The site on 50S ribosomal protein L21 from Flavobacteriaceae posed a problem of mixed chemistry. Its strands and loops presented aliphatic and aromatic side chains among polar groups, while a helical stretch placed a tyrosine between a glutamate and several basic residues. A binder had to cover nonpolar surface while accommodating the hydrogen-bonding groups and charges around it.

Target sequence: MKATKKHAARRLWKPRAEQTFQDILGQELVFPDLIAGEDPAVGDTVYLDGQFATGTFLMPGAETIIAEDGEVIEVLEPTEETVGYAKRVMNKRKNNKKRKL

Starting design, a 72-residue helical minibinder: QSFIDRTERLIQQWLARPGFFEILPALDRALDNFDDSSPPEKIIEALRKAAEAVNPEAGRRFIARLREIAAQ

Computed backbone of the complex, before any changes:
Amino acid sequence: MKATKKHAARRLWKPRAEQTFQDILGQELVFPDLIAGEDPAVGDTVYLDGQFATGTFLMPGAETIIAEDGEVIEVLEPTEETVGYAKRVMNKRKNNKKRKL
Amino acid sequence: QSFIDRTERLIQQWLARPGFFEILPALDRALDNFDDSSPPEKIIEALRKAAEAVNPEAGRRFIARLREIAAQ
């Protein structure tokens, strides 16, 4: 009997922690229960501005995270189109901040 | 928040829409010609021309939403 409980306890202790990632527009997506060192995936809980996130978010690596009512429902791999767009938007935003100084 | 920032936010929200990837490069290239000092009307017309040249229906749908945003 002890071996079965030991096996179940190992699964329950898997390290999970809050992780924060910014999309290319600077919006902070908070994932309160990610396995440390792993990327967001379908089924993960996600917040934006303290609320369950709903929407589509383009990340700096050009993947697209789609969330509905605080749950990631899809993660789209980078495409040539999203890579090119993400690069241009991030570069443009960096240059615009410099001009305001 | 600049009109360019609002336009980029709309583009991001539309990435998962069917057919939107087709017009994304045209929108991106057209938007790159403008800055925060550009009048929204000039940005909208350039994006409309670029998007509708690729896919008239997708272009019209995106521009209709963008015009609503501009009116806010």
């Amino acid at each position: 009997m002890k071996a079965t409980k030991k096996h179940a306890a190992r699964r329950l202790w898997k390290p999970r922690a809050e992780q924060t990632f910014q999309d290319i527009l600077g919006q902070e997506l908070v994932f309160p229960d990610l396995i440390a060192g792993e990327d967001p995936a379908v089924g993960d809980t996600v917040y934006l501005d303290g609320q369950f996130a709903t929407g589509t978010f383009l990340m700096p690596g050009a993947e697209t995270i789609i969330a509905e009512d605080g749950e990631v429902i899809e993660v789209l791999e980078p495409t040539e189109e999203t890579v090119g767009y993400a690069k241009r938007v991030m570069n443009k935003r960096k240059n615009n901040k410099k001009r305001k100084l | 928040q600049s009109f360019i920032d609002r336009t980029e936010r709309l583009i991001q929200q539309w990435l998962a829409r069917p057919g939107f990837f087709e017009i994304l490069p045209a929108l991106d290239r057209a938007l790159d010609n403008f800055d925060d000092s550009s009048p929204p009307e000039k940005i909208i017309e350039a994006l409309r021309k670029a998007a509708e040249a690729v896919n008239p229906e997708a272009g019209r749908r995106f521009i209709a939403r963008l015009r609503e945003i501009a009116a806010q």

All structures and effects on binding described here were computed, and none was measured. Each design was made from, and compared with, the current lead, meaning the best design up to that point. Residues belong to the binder unless identified as the target's.

## Design 1

Proline in place of Gln1, leucine in place of Ala16 and arginine in place of Lys49 increased predicted affinity over the starting design. In the loop after helix 1, Ala16 had touched target Ile66; leucine kept that contact and reached target Leu76. Positions 1 and 49 made no lasting contact. Fuller coverage of a nonpolar patch may have helped, although other contacts also shifted and no mutation was tested alone. This design became the current lead.

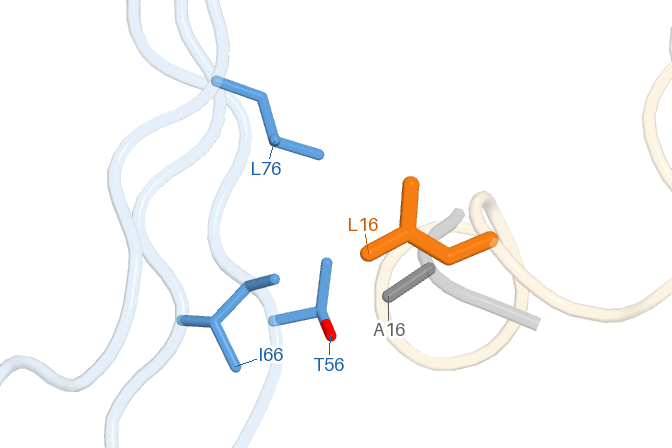
Leucine (orange) in place of Ala16 (gray), with target Thr56, Ile66 and Leu76 (blue). These views use one predicted model apiece and draw its polar contacts as dashes; the text counts only contacts that most of the models share.

## Design 2

With isoleucine in place of Arg9 and glutamate in place of Asp32, the design ranked far worse. Isoleucine in helix 1 still lay against target Leu25 and Gln27. In helix 2, Asp32 had formed salt bridges with target Arg88 and Lys92, whereas glutamate only grazed the lysine. Conserving the charge had not conserved the pairing, perhaps because the longer side chain misplaced its carboxylate.

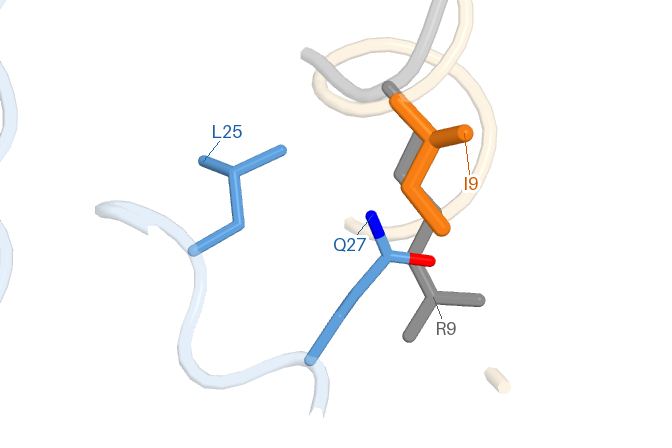
Isoleucine in place of Arg9, with target Leu25 and Gln27.

## Design 3

Aspartate in place of Glu8, arginine in place of Gln12, isoleucine in place of Leu15 and histidine in place of Asp35 sharply decreased predicted affinity. No reliable binding arrangement emerged. In the current lead, Glu8 paired with target Arg93, Gln12 hydrogen-bonded to target Asp23 and the backbone of target Leu58, and Leu15 rested on target Leu58 and Tyr85. Disturbing these helix 1 residues probably mattered more than changing Asp35, a loop residue without stable contacts.

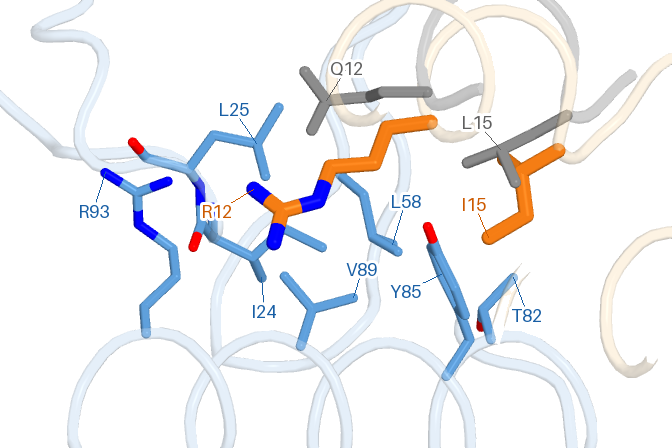
Arginine in place of Gln12 and isoleucine in place of Leu15, overlaid on the earlier design's pose, with target Leu25, Leu58 and Tyr85.

## Design 4

The design with methionine in place of Leu27 and arginine in place of Lys42 ranked better and became the current lead. Neither position, in helices 2 and 3 respectively, engaged the target consistently before or after, so the contacts did not explain the gain.

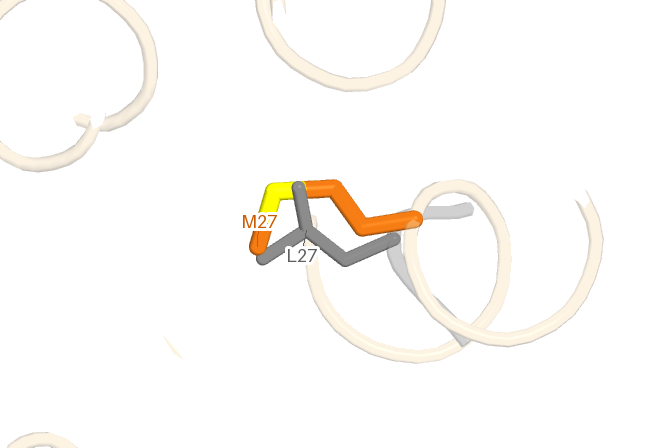
Methionine in place of Leu27, with no target residue near enough to be drawn.

## Design 5

Proline in place of Phe21, isoleucine in place of Met27 and glutamine in place of Arg48 produced a large decrease in predicted affinity. Only Phe21, in helix 2, had been at the interface, against target Glu81 and Thr82, and proline lost those contacts. Removal of the broad aromatic surface was a plausible cause, though effects on the binder's fold could not be excluded.

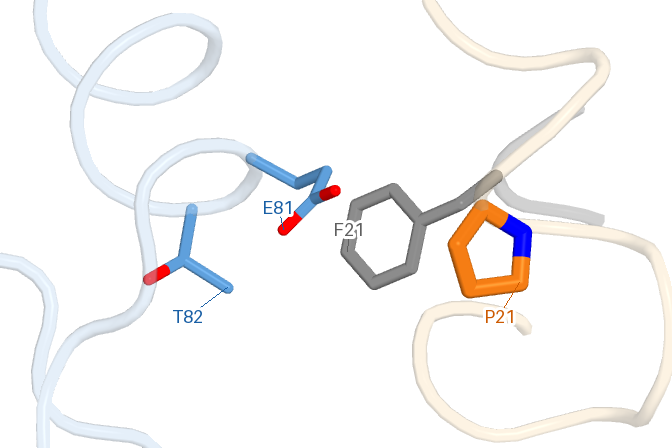
Proline in place of Phe21, with target Glu81 and Thr82.

## Design 6

Tyrosine in place of Leu16, combined with proline in place of Asp32, ranked worse. Tyrosine kept target Leu76, met target Thr56 and hydrogen-bonded to target Thr64, but left target Ile66. Proline, uncharged and poorly suited to a helix, gave up the salt bridges to target Arg88 and Lys92, while Glu8 switched from target Arg93 to that lysine. The new contacts apparently did not offset the losses.

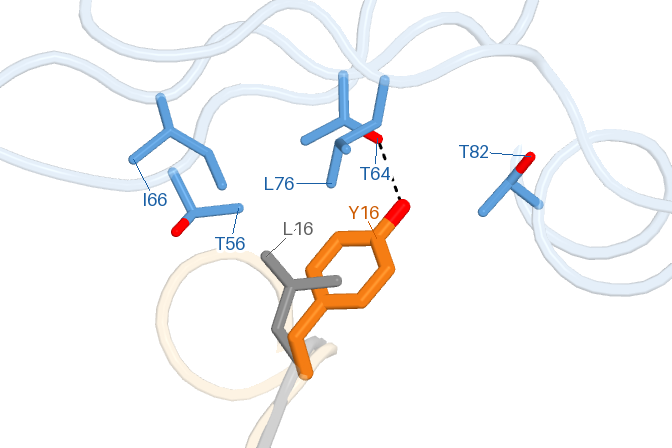
Tyrosine in place of Leu16, with target Thr56, Thr64, Ile66 and Leu76.

## Design 7

With tyrosine in place of Gln12 and phenylalanine in place of Arg29, predicted affinity decreased steeply, and the binder could not be placed with confidence. Arg29 had only brushed target Arg88, but Gln12 had made its hydrogen bonds while nestled among target Leu25, Phe57 and Leu58. A bulky ring probably could not reproduce the amide's fit.

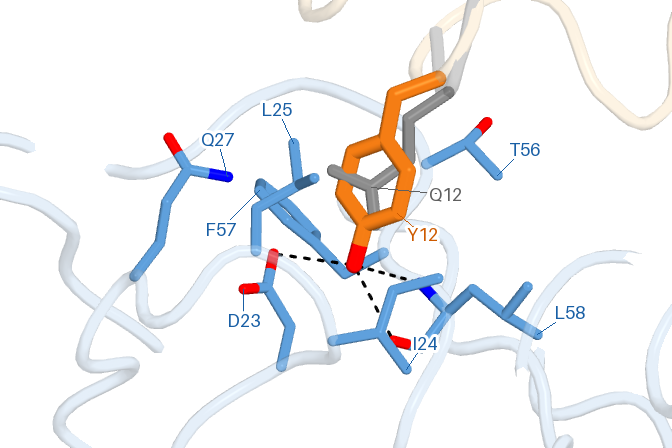
Tyrosine in place of Gln12, with target Asp23, Leu25, Phe57 and Leu58.

## Design 8

Methionine in place of Ile11 and valine in place of Ile23 increased predicted affinity, and both were carried forward. In helix 1, methionine made less contact with target Tyr85 than isoleucine had, while position 23 in helix 2 stayed off the interface. Elsewhere, Phe21 gained contact with target Tyr85, and Leu16 with target Thr56, suggesting an indirect benefit from repacking.

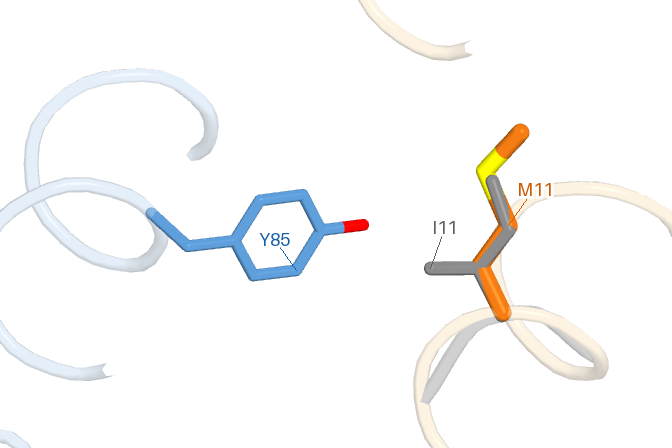
Methionine in place of Ile11, with target Tyr85.

## Design 9

A design carrying leucine in place of Glu8, glutamine in place of Met11 and leucine in place of Phe21 ranked far worse. Leu8 still touched target Leu25 but could not form the salt bridge to target Arg93. Leu21 kept target Glu81 while losing target Thr82 and Tyr85. A new hydrogen bond from Gln11 to that tyrosine seemed too little compensation for the missing charge and ring.

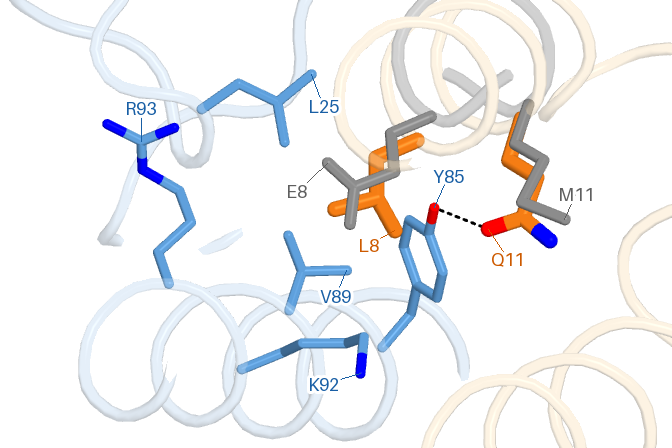
Leucine in place of Glu8 and glutamine in place of Met11, with target Leu25, Tyr85 and Arg93.

## Design 10

Aspartate in place of Arg9 and serine in place of Phe21 greatly decreased predicted affinity. Both side chains were shorter: Asp9 scarcely reached target Leu25 and Gln27, and Ser21 retained only a glancing contact with target Glu81. Leu15 also parted from target Tyr85. Thinner packing along both helices was the likely explanation.

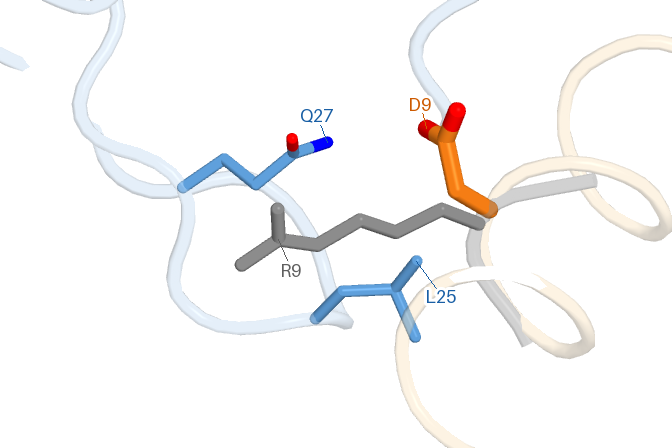
Aspartate in place of Arg9, with target Leu25 and Gln27.

## Design 11

Histidine in place of Leu24, together with glutamate in place of Asp32, ranked far worse. In helix 2, histidine still met target Tyr85, though with a more polar surface, and Asp28 lost its contact with that ring. Glu32 lay against target Lys92 without the salt bridge that aspartate had made. As in design 2, this suggested a preference for the shorter acid, but glutamate was again not tested alone.

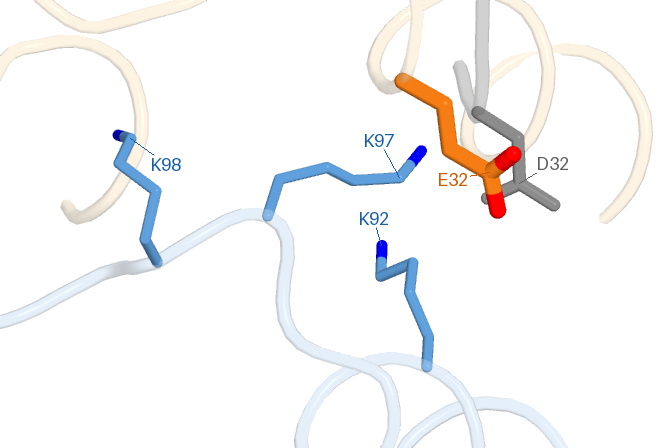
Glutamate in place of Asp32, with target Lys92, Lys97 and Lys98.

## Design 12

With glutamate in place of Gln13 and phenylalanine in place of Leu31, predicted affinity decreased substantially. Gln13, in helix 1, had lain over target Gly55 and Thr56 and hydrogen-bonded to the latter's backbone. Glutamate lost that bond, possibly because a carboxylate cannot donate hydrogen bonds as an amide can. Phe31 only skimmed target Lys92, and Phe21 came away from target Tyr85.

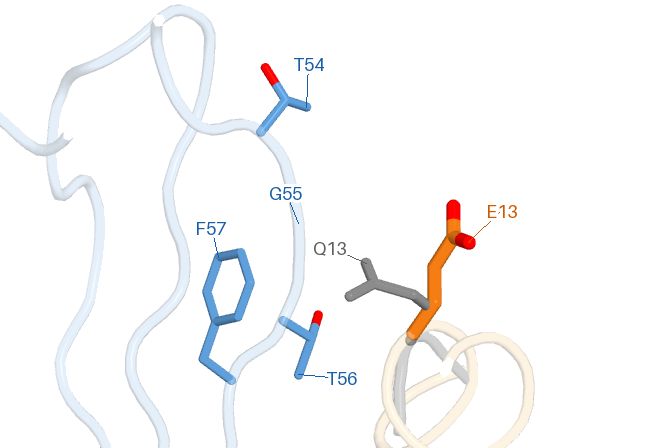
Glutamate in place of Gln13, with target Thr54, Gly55, Thr56 and Phe57.

## Design 13

Isoleucine in place of Met11, valine in place of Gln12 and aspartate in place of Leu15 ranked far worse, yielding no dependable model of the complex. Isoleucine had been tolerated in earlier leads, which pointed to the other mutations. Valine lacked the hydrogen-bonding amide of Gln12, and aspartate put a charge where leucine had covered target Thr56, Leu58 and Tyr85.

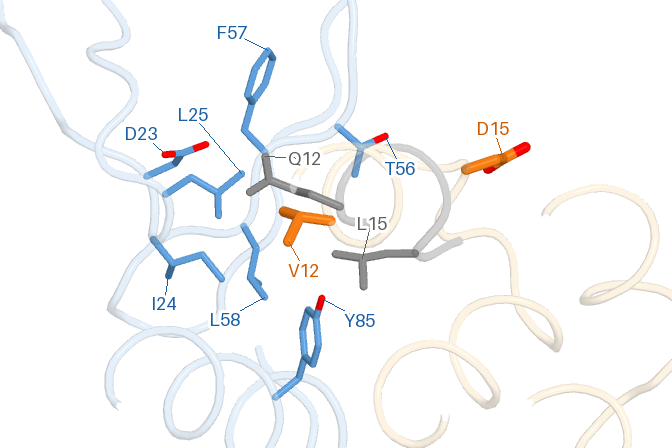
Valine in place of Gln12 and aspartate in place of Leu15, with target Asp23, Leu58 and Tyr85.

## Design 14

Tyrosine in place of Gln12, now with phenylalanine in place of Leu31, sharply decreased predicted affinity. The binder's position was left uncertain. Phe31 had allowed a defined complex in design 12, whereas neither design containing Tyr12 gave one, strengthening the inference that tyrosine fitted poorly near target Asp23 and Leu58.

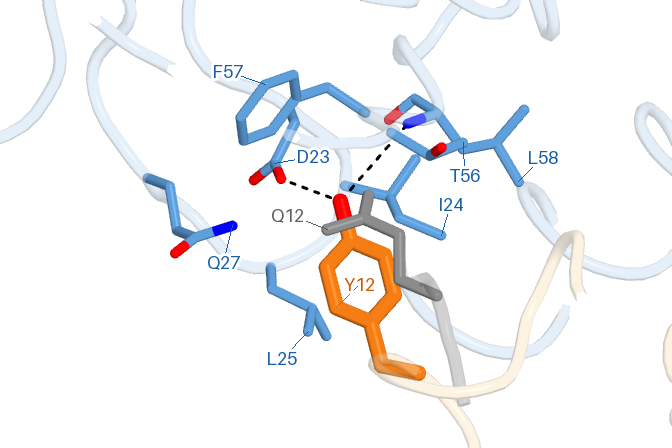
Tyrosine in place of Gln12, with target Asp23, Leu25, Phe57 and Leu58.

## Design 15

With tryptophan in place of both Leu15 and Leu24, the design ranked far worse. No trustworthy bound structure was obtained. Both leucines had contacted target Tyr85, from helices 1 and 2 respectively. The much larger indole rings may have overcrowded this region despite being hydrophobic.

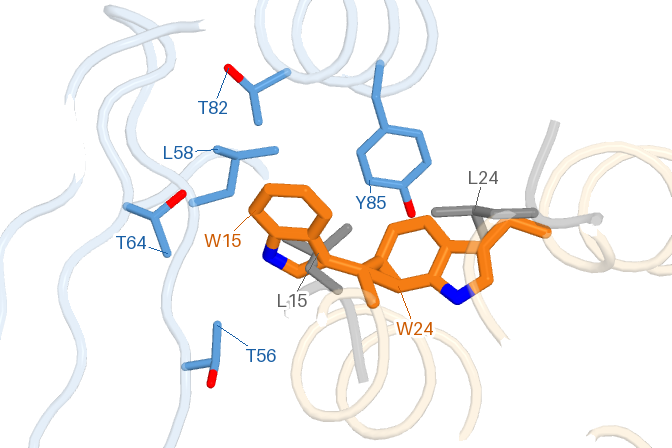
Tryptophan in place of Leu15 and Leu24, with target Thr56, Leu58 and Tyr85.

## Design 16

Valine in place of Gln12, arginine in place of Gln13 and leucine in place of Phe21 led to a large decrease in predicted affinity. Val12 touched only target Leu25, Arg13 made marginal contact with target Thr54 and Thr56, and Leu21 kept only target Glu81. The hydrogen bonds of both glutamines disappeared along with the aromatic packing, and any of these losses could have contributed.

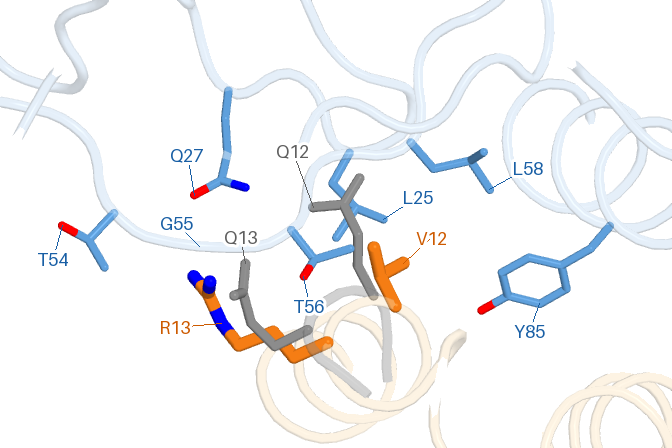
Valine in place of Gln12 and arginine in place of Gln13, with target Leu25, Thr54, Thr56 and Leu58.

## Design 17

Phenylalanine in place of Arg9, proline in place of Gln12, glycine in place of Leu16 and tyrosine in place of Phe21 together ranked far worse. The complex was too uncertain for contacts to be assigned. Proline removed the amide and may have distorted helix 1, while glycine offered no side chain to target Ile66 and Leu76. The aromatic mutations could not be judged separately.

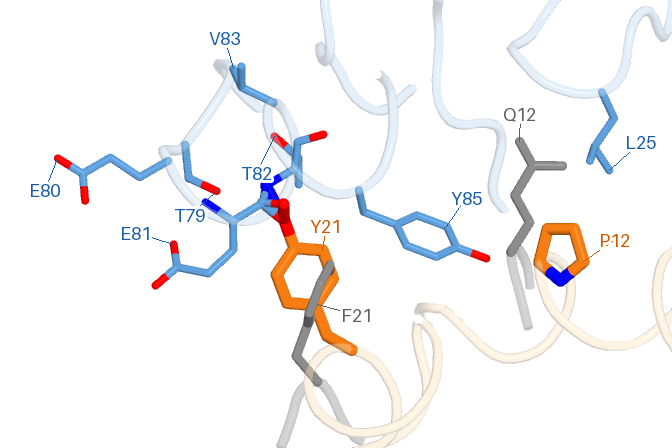
Proline in place of Gln12 and tyrosine in place of Phe21, with target Leu25, Glu81, Thr82 and Tyr85.

## Design 18

Leucine in place of Pro25, isoleucine in place of Ala58, glutamate in place of Arg65 and arginine in place of Glu68 increased predicted affinity, and all were kept. The binder's new Leu25, in helix 2, only grazed target Tyr85, and the other positions, in helix 4, made no persistent contact. Gln13 and Leu15 even lost some packing. The contacts did not account for the gain, although replacing proline may have steadied helix 2.

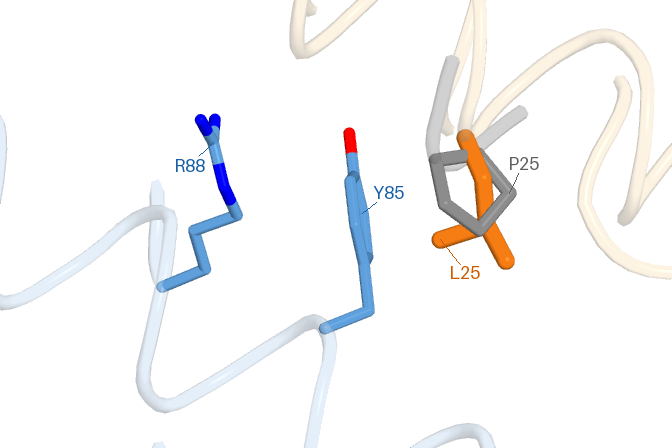
Leucine in place of Pro25, with target Tyr85 and Arg88.

## The resulting binder

Design 18 was the best overall, combining its own mutations with those of designs 1, 4 and 8. It ranked far better than the starting design, and its interface was predicted with confidence.

Final sequence: PSFIDRTERLMQQWLLRPGFFEVLLAMDRALDNFDDSSPPERIIEALRRAAEAVNPEIGRRFIAELRRIAAQ

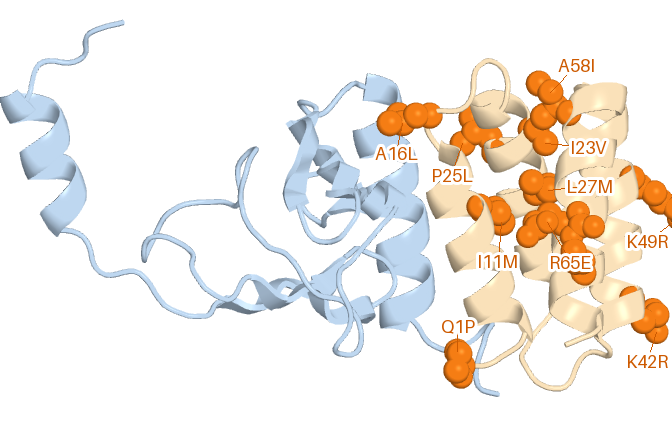
The final complex, with the target in pale blue, the binder in pale orange and side chains that differ from the start as orange spheres.

## What the target wanted from a binder

Against the target's strands, the predictions favored hydrogen-bonding amides flanked by medium-sized nonpolar side chains. Gln12 bonded to target Asp23 and the backbone of target Leu58, and Gln13 to the backbone of target Thr56. Leu15 covered target Leu58, Leu16 spanned target Ile66 and Leu76, and the long Arg9 lay along target Leu25 and Gln27.

Against the helical stretch, they favored an aromatic Phe21 and an aliphatic Leu24 around target Tyr85, with acids facing the basic residues: Asp5 and Glu8 for target Arg93, and Asp28 and Asp32 for target Arg88 and Lys92. Like charges remained close together, Glu22 near target Glu81 and Arg29 near target Arg88, at an unknown cost.

Because mutations always came in groups, preferences at single positions remained inferences. On that basis, the predictions favored keeping both glutamines and Arg9, and avoiding a smaller residue at position 21, charge or great bulk at position 15, a polar or oversized ring at position 24, and loss or displacement of the carboxylates at positions 8 and 32.